The target is an HTH marR-type domain-containing protein from Alcaligenaceae.

Target sequence: MTAAVQPARRAWVGAATTVLSHYGFSMSLGLVVLYLKRHGGSAQQKLLAEEIGINAAAMVRVLDQGEEMGVLLRTEHKDNRRSKSVVLSPEGDALAQELGDAMQQLRAELLSDIPVGEIDIAVKVLRRLQASAQAYSDSKART

Starting nanobody, numbered sequentially along the chain: QVQLQESGGGLVQPGGSLRLSCAASGTIDSDGLMGWYRQAPGKERELVASIIDDSKTTYAESVEGRFTISRDNVKNTLYLQMNSLKPEDTAMYYCRDYPSNSWGQGTQVTVSS

In silico complex, binder last:
Amino acid sequence: MTAAVQPARRAWVGAATTVLSHYGFSMSLGLVVLYLKRHGGSAQQKLLAEEIGINAAAMVRVLDQGEEMGVLLRTEHKDNRRSKSVVLSPEGDALAQELGDAMQQLRAELLSDIPVGEIDIAVKVLRRLQASAQAYSDSKART
Amino acid sequence: QVQLQESGGGLVQPGGSLRLSCAASGTIDSDGLMGWYRQAPGKERELVASIIDDSKTTYAESVEGRFTISRDNVKNTLYLQMNSLKPEDTAMYYCRDYPSNSWGQGTQVTVSS
């Protein structure tokens, strides 16, 4: 099972990147705008870097690209300059909706001939693997 | 590189029609998103219509039912058919190719009696 994880991830990323490219998005920027759309259109920059799994320097470059494309804005709270928020622009919100629909269609196409029961089992197994691996790492870091 | 050239703008009376064209040259993603934007004096640029893969379209609420976006992938040309034009449609109209993030120079549409 574990030997299938990396090839499956790579194949999924390839397909998703092709769809994202039709909208002018890189994979990382696509993940950012989709995350923002699911979470009310804004999030703190630090949380975004953690959620999509890239370092702070890489996140700055992704956000620069998003601002250049006109899909997001960075703001500072007047009371807390250390708290930077990333907000979807109106155009970014519309594109994020279209991209979300396109990703849903891609997933439906890729999984169309797989019974839902098999998909549900696979998801459960992956979630259990993730939890067990994290617990193992946490126990070793404390010792 | 992608280059975009708009044409078909002009002066028209209220209720009239115009057809804008956007000729694209260079390497074009024929499955890619393209759109029309407009900018009126003193206003921010706004999305008017967009199209992906010849059939999936979006329209600004202010133009829905009056404007029609279409594309011809053989000619690499994007179109905007504008019917029932109103003075508030007066603006510079821009074509955008999203995969390359390219913009045209714009074509002026003026709706005045």

All structures here are computed, and the effect of each substitution is inferred from those predictions rather than measured.

## Design 1: R96M

The R96M variant probably binds the target far worse. In the starting nanobody, R96 in CDR3 donates a hydrogen bond to the backbone of target M69. Methionine is also long and flexible, but its side chain has neither a charge nor a hydrogen bond donor. The model cannot place the variant with confidence, suggesting that arginine's polar tip matters. The starting sequence remains the parent, the design on which the next substitution is made.

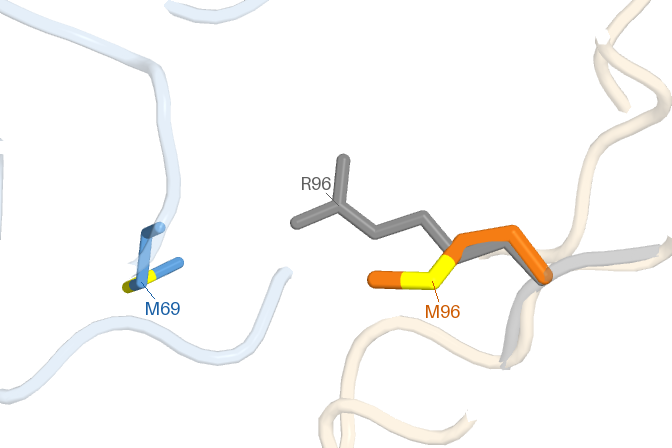
R96M overlaid on the parent's pose near target M69, with the old side chain in gray, the new one in orange and target residues in blue. The close-ups each come from a single predicted structure, whose polar contacts are dashed; the discussion ignores those that don't recur across predictions.

## Design 2: I52L/D53G

In the I52L/D53G variant, predicted recognition of the target is better. Both positions lie in CDR2. Leucine packs against target Y23, as isoleucine did, while position 53 has no lasting contact as either aspartate or glycine. Leucine's shape may suit the ring better, or glycine may let the loop relax, but the two effects cannot be separated. Both substitutions go into the new parent.

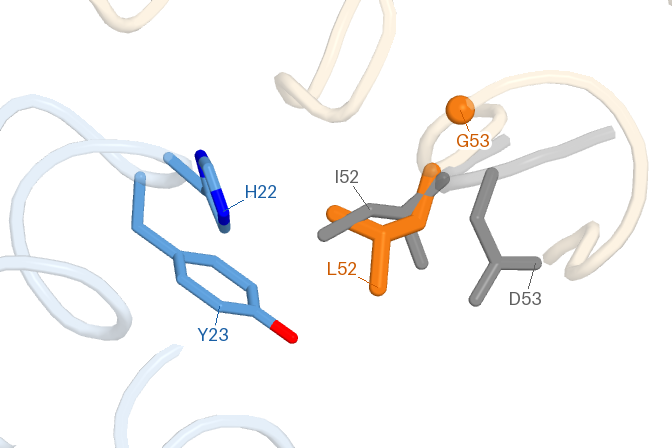
I52L/D53G with target H22 and Y23.

## Design 3: L33K

For L33K, the computed verdict is strongly detrimental. The parent's L33, in CDR1, forms a backbone-to-backbone hydrogen bond with target H22 and rests against target Y23. With lysine, no reliable binding pose emerges. Putting a charge in place of a hydrophobic contact can be costly, but without a pose that is only a guess. The parent keeps leucine.

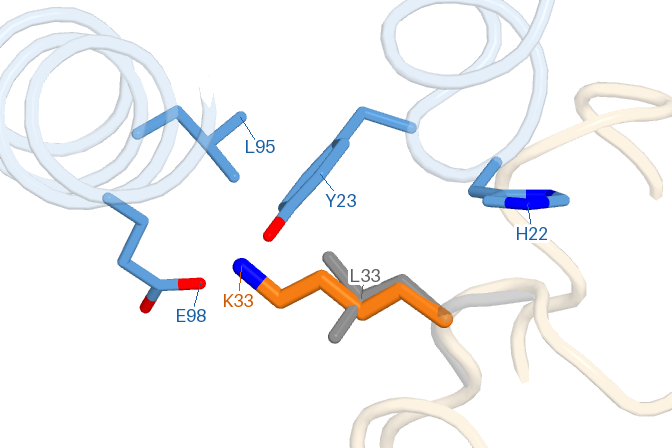
L33K overlaid on the parent's pose, with target H22, Y23, L95 and E98.

## Design 4: D54T

The D54T variant probably binds the target better. Neither aspartate nor threonine at this CDR2 position touches the target consistently, so contacts do not explain the gain. Removing a negative charge might help near a target patch that carries several glutamates, or the loop may settle differently. D54T joins I52L/D53G in the parent.

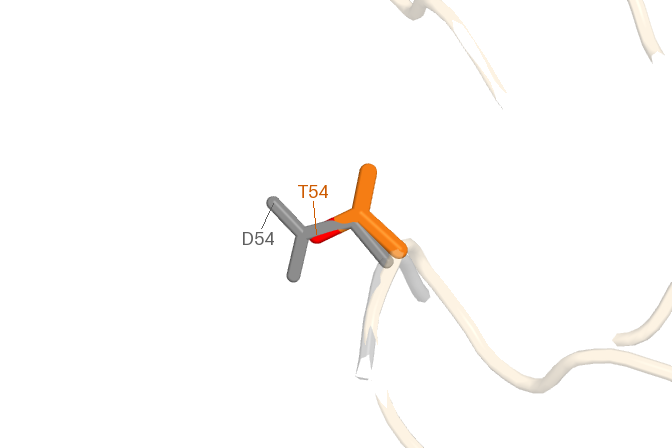
D54T, with no target residue close enough to be drawn.

## Design 5: Y98I

With Y98I, recognition of the target is predicted to be poorer. In the parent, the ring of Y98 in CDR3 lies against target Y23. Isoleucine only grazes target Y23, G24 and M69, and the neighboring binder residue P99 loses its packing on target H22. A shorter, branched side chain apparently cannot fill the space of a flat ring. Tyrosine stays.

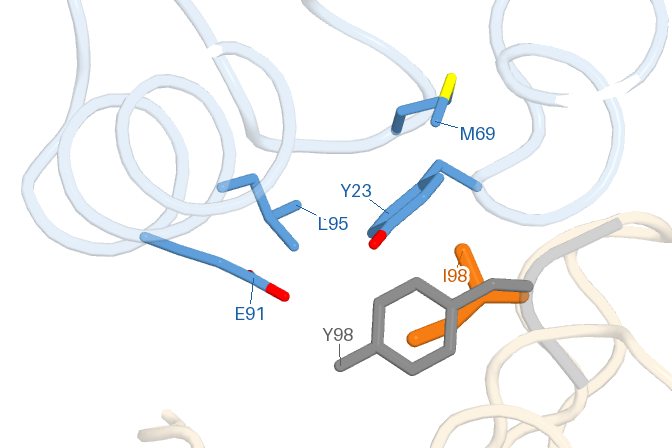
Y98I with target Y23, M69, E91 and L95.

## Design 6: L52T/R96N

The prediction for L52T/R96N comes out heavily unfavorable. The parent's L52 packs on target Y23, and its R96 now forms a salt bridge with target E91 as well as the hydrogen bond to the M69 backbone. Threonine offers less hydrophobic surface, and asparagine lacks arginine's reach and charge. The variant has no dependable pose. Either substitution could be responsible, though the result agrees with R96M, and neither is kept.

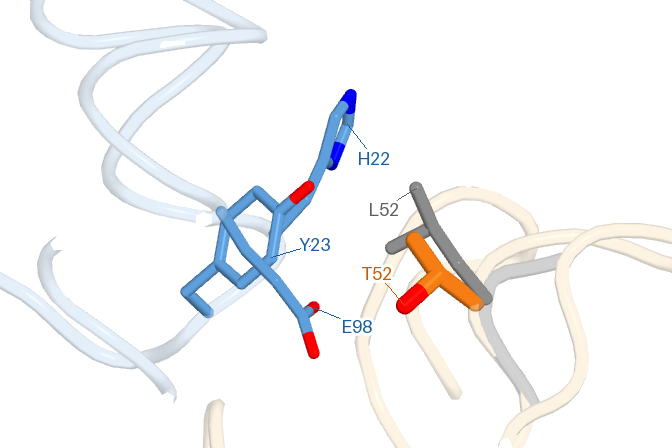
L52T from this design overlaid on the parent's pose, with target H22, Y23 and E98.

## Design 7: L52F

The L52F variant is expected to bind much more weakly. Phenylalanine preserves the hydrophobic character of the leucine that meets target Y23, yet the model no longer settles on a complex. The larger, rigid ring may not fit there, which would make shape as important as hydrophobicity. The parent is unchanged.

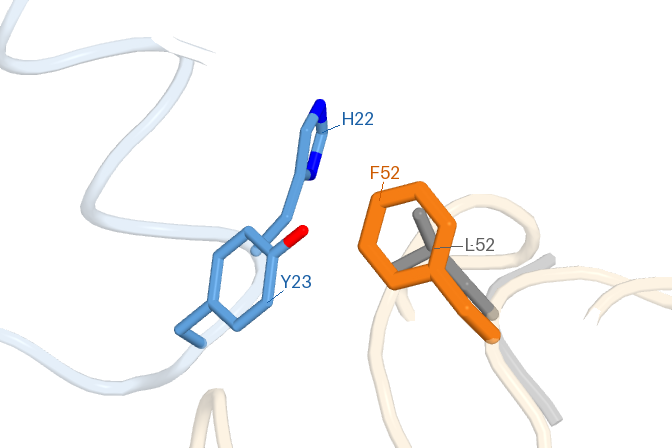
L52F with target H22 and Y23.

## Design 8: Y98W/P99I

In the Y98W/P99I variant, modelled recognition is far poorer. These adjacent CDR3 residues normally cover adjacent target residues, with Y98 on Y23 and P99 on H22. Tryptophan adds bulk, while isoleucine removes proline's constraint on the backbone. Either could disturb the loop, and the variant yields no trustworthy pose to examine. Both are discarded.

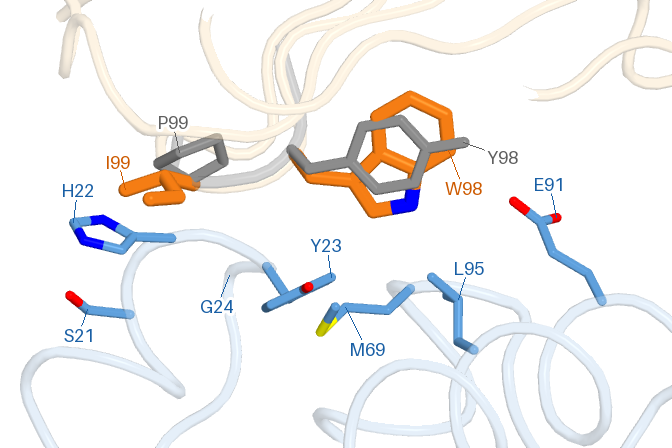
Y98W/P99I overlaid on the parent's pose, with target residues including H22, Y23, M69 and L95.

## Design 9: G32E

G32E is judged highly detrimental in the prediction. G32 in CDR1 only brushes target H22, but it sits directly before the binder's backbone hydrogen bond to that residue. With glutamate, the model finds no convincing way to dock the nanobody. Glycine may be useful because it takes so little room, or because it allows backbone angles that other residues resist. It stays in the parent.

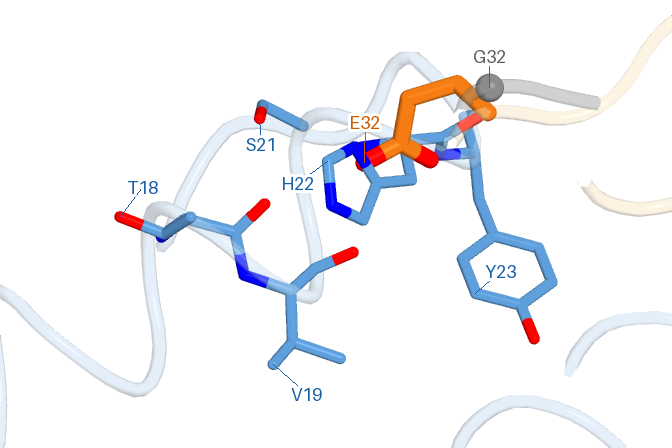
G32E overlaid on the parent's pose, with target residues including S21, H22 and Y23.

## Design 10: G32K

The G32K variant probably binds far worse too. Glycine's light touch on target H22 again gives way to an uncertain pose. Since long side chains of opposite charge have the same effect, crowding or backbone strain is a likelier cause than the sign of the charge. The parent carries on unchanged.

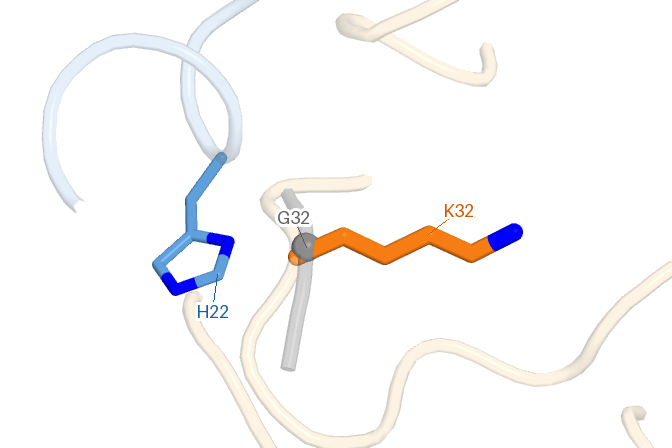
G32K with target H22.

## Design 11: L33K

With L33K on the current parent, predicted recognition is better. Lysine retains leucine's backbone hydrogen bond to target H22 and its packing on Y23, and adds packing on target L95 and a salt bridge with target E98. This suits lysine's two-part chemistry: a hydrocarbon stem that lies along nonpolar surfaces and a charged tip that reaches an acid.

The same substitution fared very badly in design 3, and the only difference between the two variants is D54T. The contacts do not show why that matters, but a substitution's predicted effect can evidently depend on its background. L33K is carried forward.

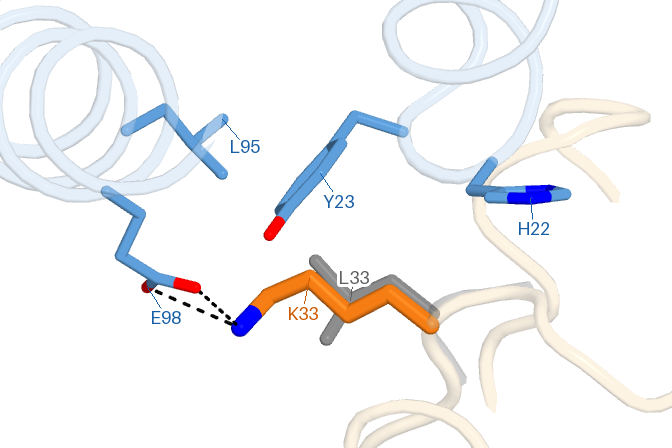
L33K with target H22, Y23, L95 and E98.

## Design 12: P99T

The computed effect of P99T is severely harmful. The parent's proline packs against target H22, whereas the threonine variant cannot be placed reliably. Proline probably both supplies a compact nonpolar surface and holds CDR3 in shape, and a polar residue with a freer backbone would do these jobs less well. Proline is retained.

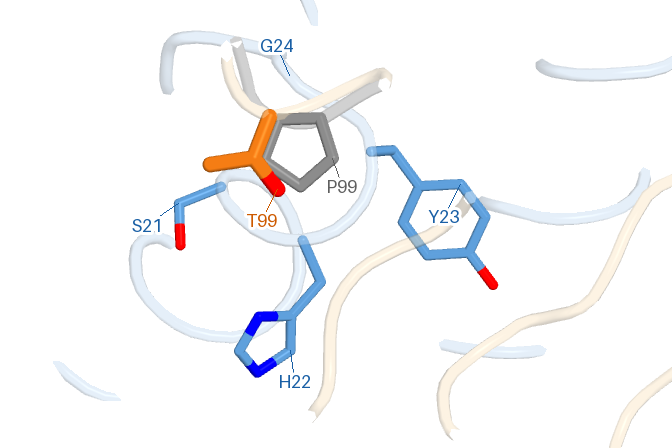
P99T with target S21, H22, Y23 and G24.

## Design 13: D29T/L52I

The D29T/L52I variant is predicted to bind far worse. D29 in CDR1 hydrogen bonds to target H22, and threonine leaves only a glancing contact. Isoleucine at 52 still packs on target Y23, as it did in the starting nanobody. The lost hydrogen bond is the more visible explanation, but neither substitution is tested alone. The parent keeps D29 and L52.

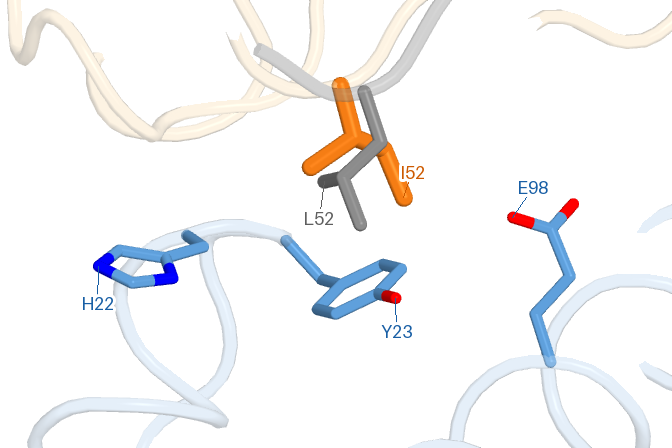
L52I from this design, with target H22, Y23 and E98.

## Design 14: S55T/T57A

In the S55T/T57A variant, predicted recognition is essentially intact. Neither CDR2 position makes a persistent contact with the target before or after, which may be why these modest changes are tolerated. With no clear gain, they are not adopted.

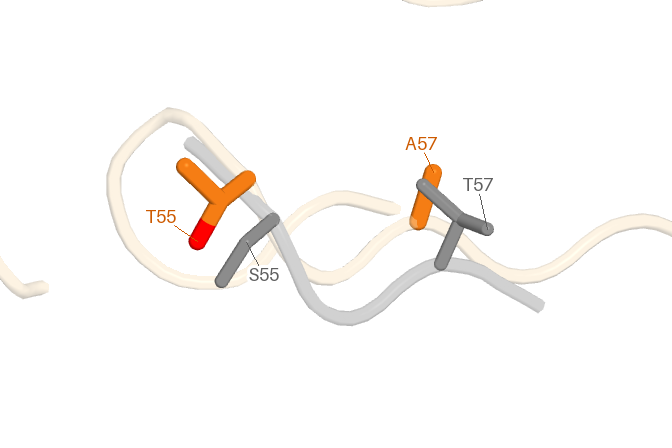
S55T/T57A, with no target residue close enough to be drawn.

## Design 15: K33N/P99T

For K33N/P99T, the modelled verdict is strongly detrimental, and no credible pose remains. Asparagine is uncharged and short, so it cannot reproduce lysine's salt bridge with target E98, and threonine again displaces the proline that meets target H22. Because P99T alone was already very damaging, this design says little about K33N. Neither is carried forward.

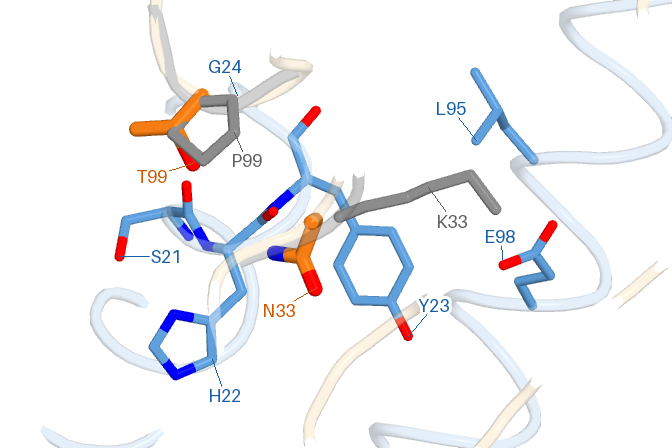
K33N/P99T overlaid on the parent's pose, with target residues including H22, Y23, L95 and E98.

## Design 16: G32T

The G32T variant probably binds the target worse. Threonine packs against target H22, which glycine hardly reached, but the binder's D29 loses its hydrogen bond to that same histidine. The added contact seems to come at the expense of a more useful one. The penalty is milder than with glutamate or lysine, consistent with limited room, and glycine remains.

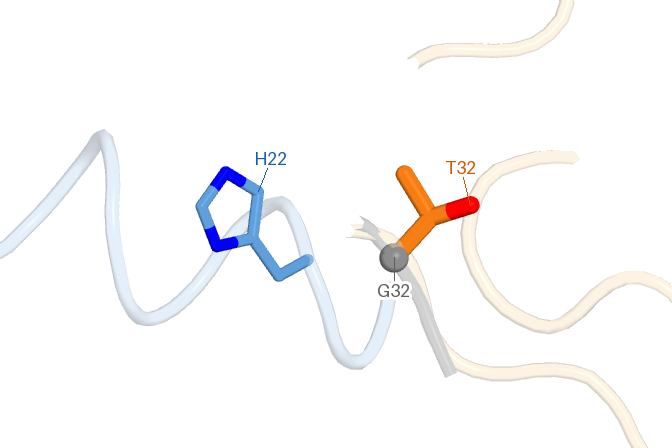
G32T with target H22.

## Design 17: L52K

In the L52K variant, recognition is predicted to be much poorer. Leucine packed on target Y23, while lysine touches both H22 and Y23 and the nanobody shifts its pose. Unlike the lysine at 33, this one finds no salt bridge, so a long, charged side chain may simply upset a site suited to a compact hydrophobic one. It is not kept.

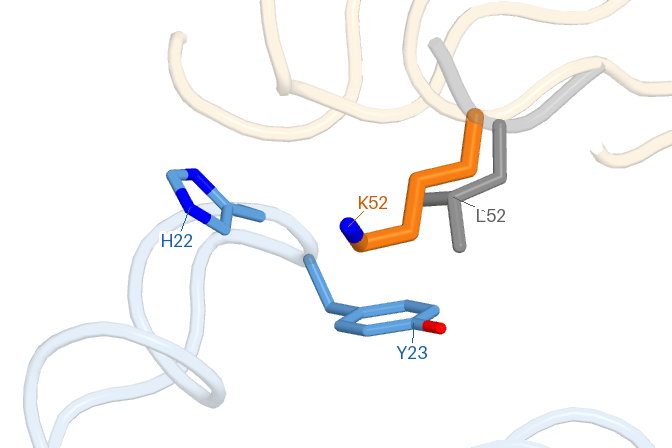
L52K with target H22 and Y23.

## What the target wants

The best design overall is design 11, which carries L33K/I52L/D53G/D54T. It is predicted to bind far better than the starting nanobody, though its modelled interface is only moderately confident.

Final sequence: QVQLQESGGGLVQPGGSLRLSCAASGTIDSDGKMGWYRQAPGKERELVASILGTSKTTYAESVEGRFTISRDNVKNTLYLQMNSLKPEDTAMYYCRDYPSNSWGQGTQVTVSS

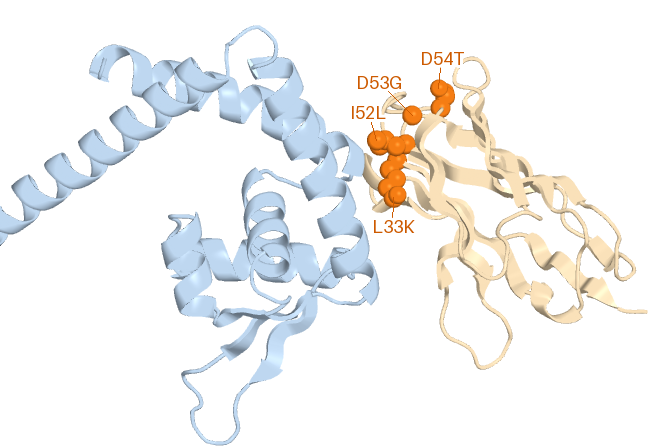
The final complex, with the target in pale blue, the binder in pale orange and the side chains that differ from the start as orange spheres.

The predictions favor a binder that closes around the target's helical H22 and Y23. The histidine is met by hydrogen bonds from the binder's D29 and the backbone of position 33, and by packing from D31 and P99. The tyrosine is covered by a medium-sized aliphatic residue at 52, the ring of binder Y98 and the stem of K33, and these last two also contact target L95.

Around that core, the models favor long, basic side chains that reach the target's acids. Binder R96 pairs with E91 while hydrogen bonding to the M69 backbone, and K33 pairs with target E98, although its benefit appears only with T54 present. The framework residue Y37 also packs on and hydrogen bonds to target E91, but it was never varied. Away from the contacts, the preferred designs have shed the aspartates at 53 and 54, and small changes at 55 and 57 make little difference.

The predictions argue against adding a side chain at G32, putting an aromatic ring or a lysine at 52, and giving up R96, Y98 or P99. They also favor protecting the hydrogen bond from D29 to target H22, since both posed variants that lose it fare worse.